Nanobody swaps against a bacterial OB-fold protein

The target is a bacterial OB-fold nucleic acid binding domain-containing protein.

Target sequence: MALAACVILWTIPAIAHHSFAAEFDANKPVTMKGFVTKVEWTNPHVWFYINVKNQDGTTSNWGFEMGPPHGLQARGWKRETMKLGDEVIVAGTLAKNGSNRGNARTVTMASTGQKLGAGSSEAETP

Starting nanobody, numbered sequentially along the chain: EVQLVESGGGLVQPGRSLTLSCAASGFTISSKTMGWYRQAPGKQRELVAAILDSVTNYADSVKGRFTISRDNAKNSIYLQMNSLRPEDTALYYCALDKGNIVRITERQFDYWGQGTQVTVSS

All structures and outcomes come from comparing computed models of the complex, not from measurements.

1. Q: Is p.Ile101Phe an improvement or a regression over the starting nanobody? A: A large predicted regression. Ile101, in CDR3, nestles against the target's Met32, Val52 and Trp62, whereas the variant has no reliably modelled binding position. Phenylalanine is also hydrophobic, but its rigid ring is probably too bulky for this patch.

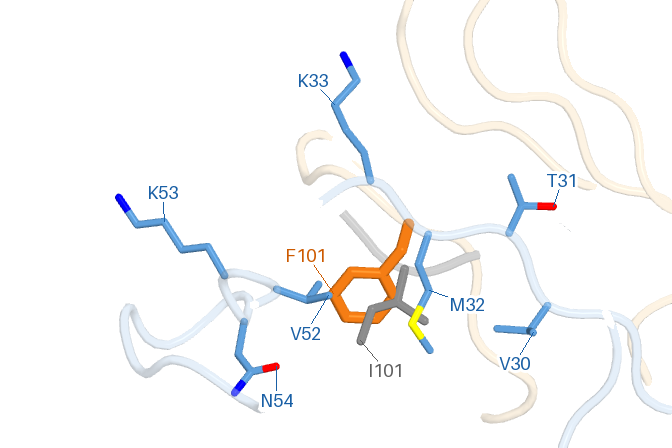
The p.Ile101Phe swap (old side chain gray, new orange), with target residues including Met32 and Val52 in blue. These views use one predicted model apiece and draw its polar contacts as dashes; the text goes by what most predictions agree on, which may be fewer bonds.

2. Q: Is binding preserved with p.Asn100Val? A: No, predicted binding is greatly reduced. In CDR3, Asn100 makes backbone-to-backbone hydrogen bonds with target Lys33 and Lys53 and rests against Lys33. With valine, the complex becomes uncertain. Valine branches close to the main chain and may resist the shape those bonds require.

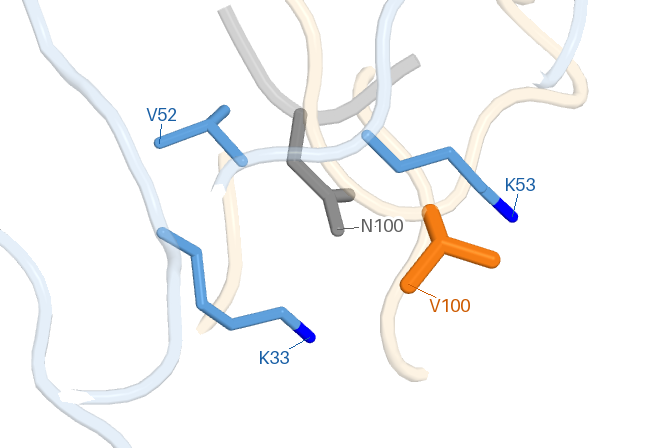
The p.Asn100Val variant laid onto the parent's pose, beside target Lys33, Val52 and Lys53.

3. Q: How does p.Asn100Glu affect affinity? A: Predicted affinity drops sharply. Glutamate might seem a natural partner for the two target lysines that Asn100 touches, yet no convincing complex emerges. Backbone fit may matter more here than an opposite charge.

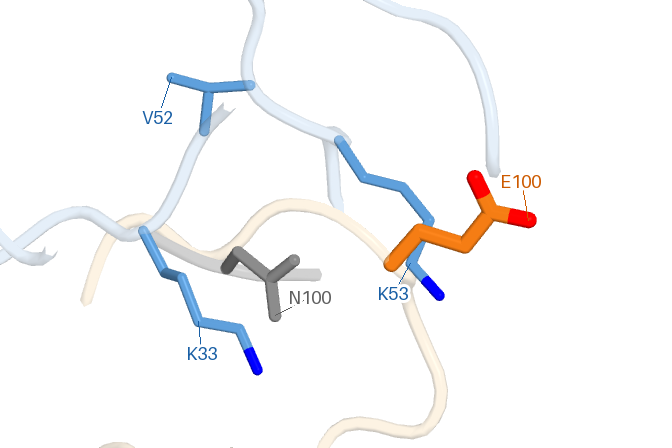
The p.Asn100Glu variant laid onto the parent's pose, beside target Lys33, Val52 and Lys53.

4. Q: Should I prioritize p.Val55Lys/p.Asp110Glu? A: No, expected binding falls steeply. Val55 in CDR2 touches target Thr31 and Ile89, while Asp110 in CDR3 lies against target Gln55 and hydrogen-bonds to it. The variant cannot be placed reliably. Lysine brings charge to a largely nonpolar contact and glutamate lengthens the reach to Gln55, so either could be responsible.

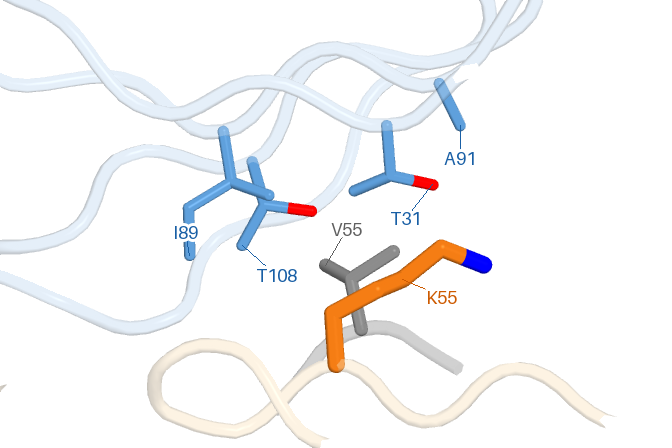
The p.Val55Lys swap, with target Thr31, Ile89, Ala91 and Thr108.

5. Q: Is p.Asn57Val an improvement or a regression over the parent sequence? A: A predicted improvement, and it is carried forward. This CDR2 position trades a hydrogen bond to target Thr31 for packing against it, plausibly because valine suits threonine's methyl group. Elsewhere, binder Ser31 gains a backbone hydrogen bond to target Lys33, and binder Arg103 stops packing against target Leu94.

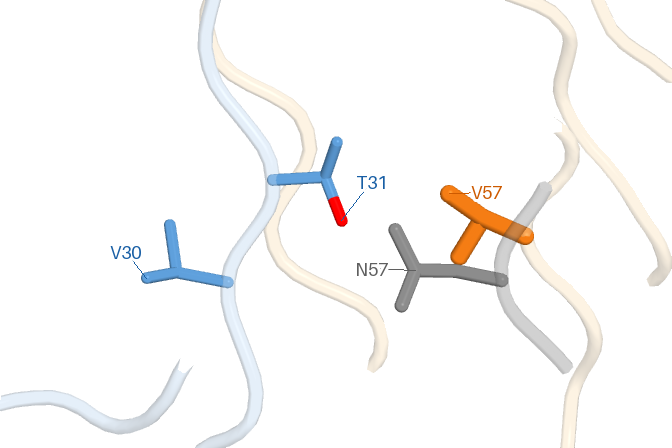
The p.Asn57Val swap, with target Val30 and Thr31.

6. Q: Is binding preserved with p.Asp97Gly? A: Preserved and improved in the prediction, so the swap joins the parent sequence. Asp97 in CDR3 only grazes target Gln55, and glycine has no consistent target contact. Binder Lys98 now leans on Gln55, while binder Ile104 loses its contact with target Pro29. The benefit may be indirect, with glycine letting the loop settle differently.

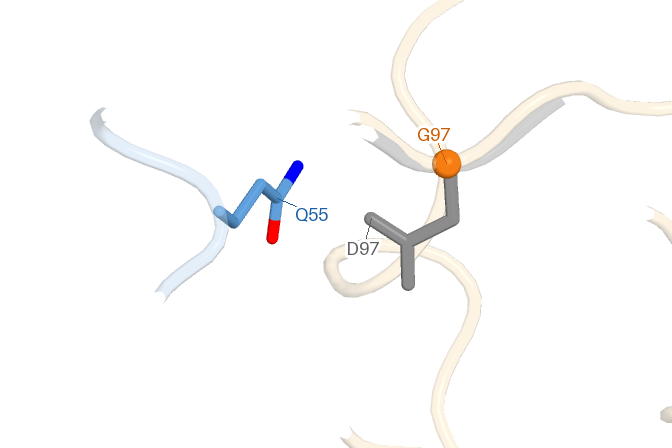
The p.Asp97Gly swap, with target Gln55.

7. Q: What does p.Asn100Asp/p.Ile101Leu do to affinity? A: Computed affinity decreases greatly. Asp100 keeps its packing and backbone bond with target Lys33 but loses the bond with Lys53. Leu101 keeps target Met32 but loses Val52 and Trp62, and binder Ser31 gives up its bond to Lys33. Even these conservative swaps seem to loosen CDR3, though their effects cannot be separated.

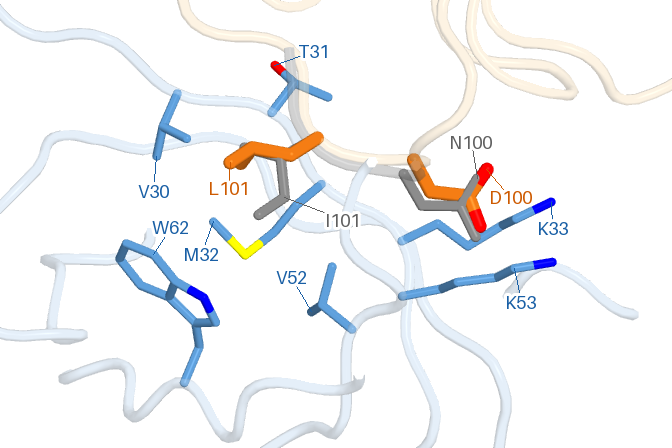
The p.Asn100Asp/p.Ile101Leu swaps, with target Met32, Lys33, Val52, Lys53 and Trp62.

8. Q: Should p.Leu52Trp/p.Gln108Ser be a priority to make? A: No, predicted binding is far weaker. Leu52 in CDR2 sits against target Thr31 and Met32, and Gln108 in CDR3 bonds through its backbone to target Gln55. The variant finds no dependable position. Tryptophan may crowd the target strand, but serine could also contribute.

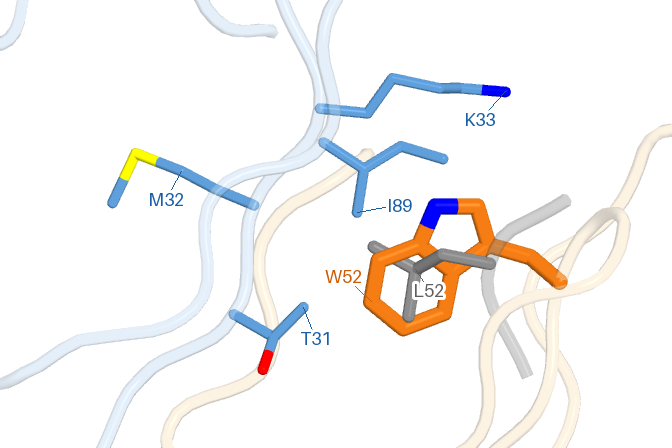
The p.Leu52Trp swap, with target Thr31, Met32, Lys33 and Ile89.

9. Q: Is p.Asn100Ala/p.Val102Gly a step forward or back? A: A large step back in predicted binding. In the parent sequence, these CDR3 residues pair with the target backbone, Asn100 at Lys33 and Lys53, and Val102 at Thr31. Trimming both leaves the complex unresolved, perhaps because the segment no longer holds its shape.

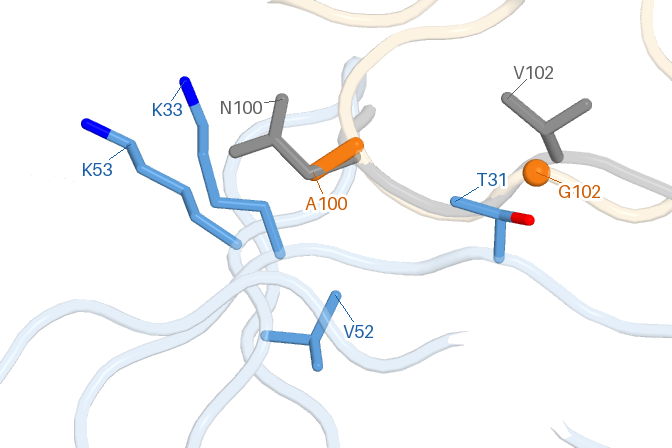
The p.Asn100Ala/p.Val102Gly swaps, with target Thr31, Lys33, Val52 and Lys53.

10. Q: Does binding hold up with p.Lys98Thr/p.Ile101Met? A: No, modelled binding is much reduced. Thr98 replaces packing against target Gln55 with hydrogen bonds to target Lys53 and the Gln55 backbone. Met101 keeps target Met32 and Trp62 but exchanges Val52 for Val30. Binder Leu52 and Ile104 also gain contacts with target Lys33 and Pro29, respectively. Flexible methionine may fit less snugly, but the contacts do not readily explain so large a loss.

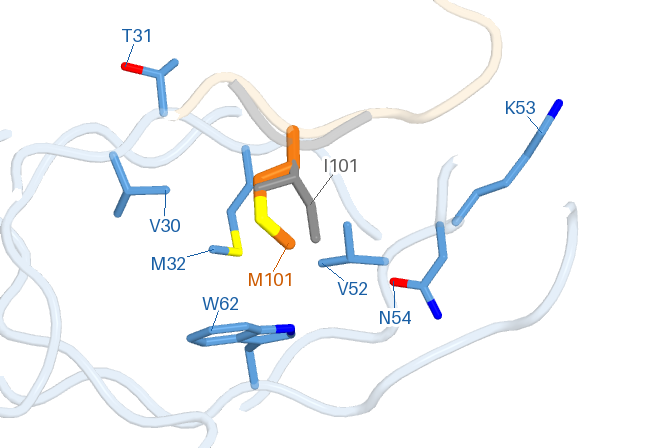
The p.Ile101Met swap, with target Val30, Met32, Val52 and Trp62.

11. Q: How does p.Val102Gly alone affect affinity? A: Predicted affinity falls sharply, even with Asn100 intact, and no trustworthy complex forms in the model. Val102 bonds to target Thr31 through the backbone, which glycine could also do. However, valine favors an extended strand, so its side chain probably helps keep that bond aligned.

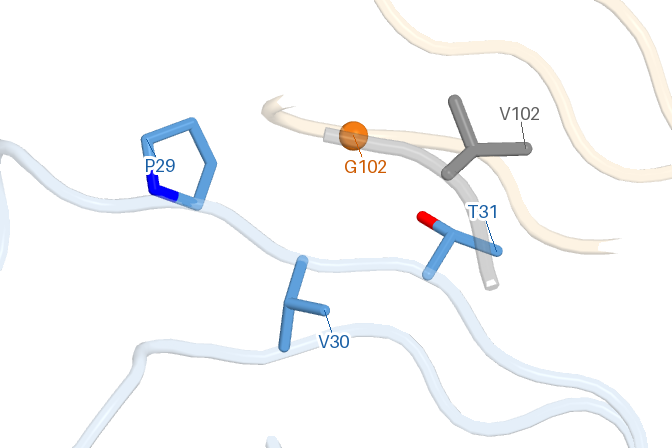
The p.Val102Gly swap, with target Pro29, Val30 and Thr31.

12. Q: Should I prioritize p.Val55Arg? A: No, expected binding is far poorer. In the parent sequence, Val55 fits against target Ile89 and Thr108; with arginine, the binder's placement is uncertain. As with the earlier variant carrying lysine here, a long, positive side chain seems ill suited to this compact contact.

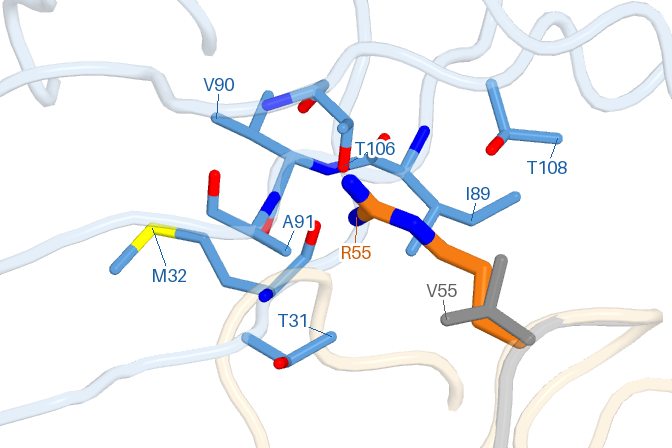
The p.Val55Arg variant laid onto the parent's pose, near target Thr31, Ile89 and Thr108.

13. Q: Is p.Arg103Leu an improvement or a regression? A: A predicted regression. Arg103 in CDR3 only brushes target Pro29, Trp62 and Leu94, whereas leucine settles against Val30 and Leu94. That added hydrophobic packing looks favorable, so the contacts leave the decline unexplained.

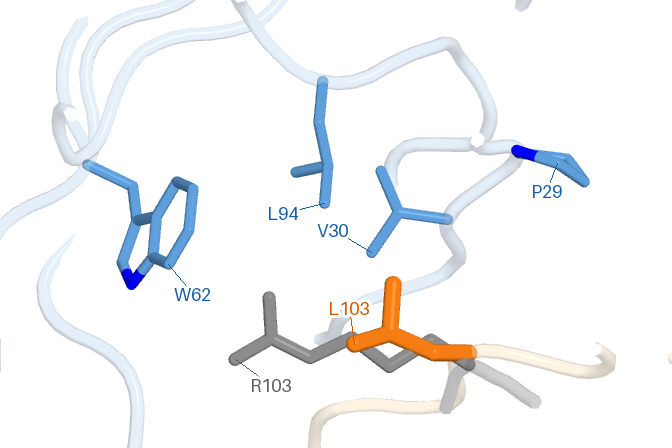
The p.Arg103Leu swap, with target Pro29, Val30, Trp62 and Leu94.

14. Q: Is binding preserved with p.Ser31Lys/p.Gln108Asp? A: It is predicted to improve, and both swaps enter the parent sequence. Position 31 in CDR1 keeps its backbone hydrogen bond to target Lys33, as position 108 does to target Gln55. Binder Arg103 gains packing against target Val30 and Leu94. The new lysine might be attracted to target Glu87, but neither swap can be credited alone.

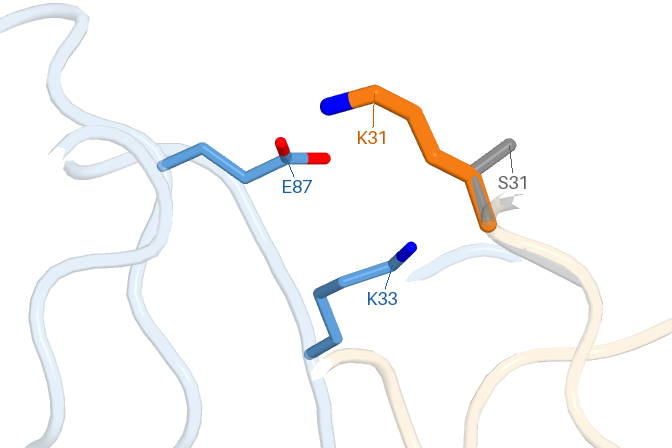
The p.Ser31Lys swap, with target Lys33 and Glu87.

15. Q: What is the effect of p.Ile101Pro on affinity? A: Computed affinity decreases greatly, and the model finds no secure arrangement. Proline probably cannot cover target Met32, Val52 and Trp62 as isoleucine does, and its ring may distort the backbone pairing on either side.

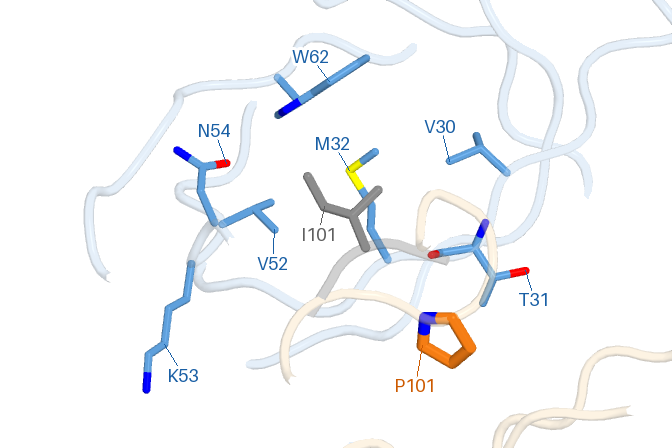
The p.Ile101Pro variant laid onto the parent's pose, near target Met32, Val52 and Trp62.

The best design carries p.Ser31Lys/p.Asn57Val/p.Asp97Gly/p.Gln108Asp. Its interface is confidently modelled, and its predicted binding is far better than that of the starting nanobody.

Final sequence: EVQLVESGGGLVQPGRSLTLSCAASGFTISKKTMGWYRQAPGKQRELVAAILDSVTVYADSVKGRFTISRDNAKNSIYLQMNSLRPEDTALYYCALGKGNIVRITERDFDYWGQGTQVTVSS

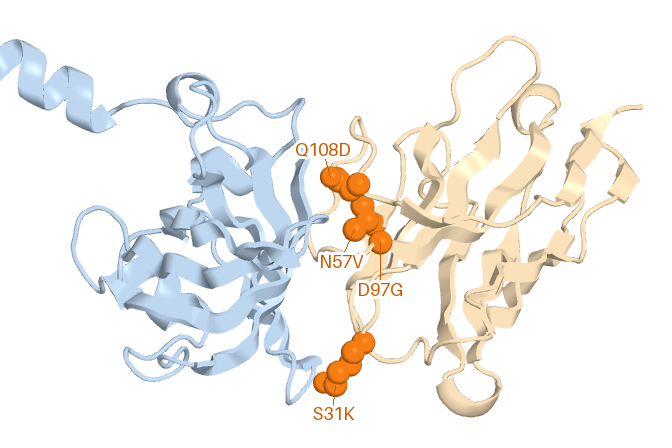
The whole final complex, with the target pale blue, the binder pale orange and the changed side chains as orange spheres.

The predictions favor a binder whose CDR3 pairs with the target strand from Thr31 to Lys33. That means asparagine at 100 and strand-forming valine at 102, with isoleucine at 101 fitting against target Met32, Val52 and Trp62. In CDR2, they favor modest hydrophobic side chains at 52, 55 and 57, covering target Thr31, Met32, Ile89 and Thr108. Binder Asp53 adds a salt bridge to target Lys33, though no variant tests it.

Around this core, the predictions favor glycine at 97, arginine over leucine at 103, and Lys31 together with Asp108, while binder Lys98, Arg107, Asp108 and Asp110 engage target Gln55. They argue against long, positive side chains at 55, possibly against extra bulk at 52, and above all against disturbing positions 100 to 102, where every variant tried fares far worse.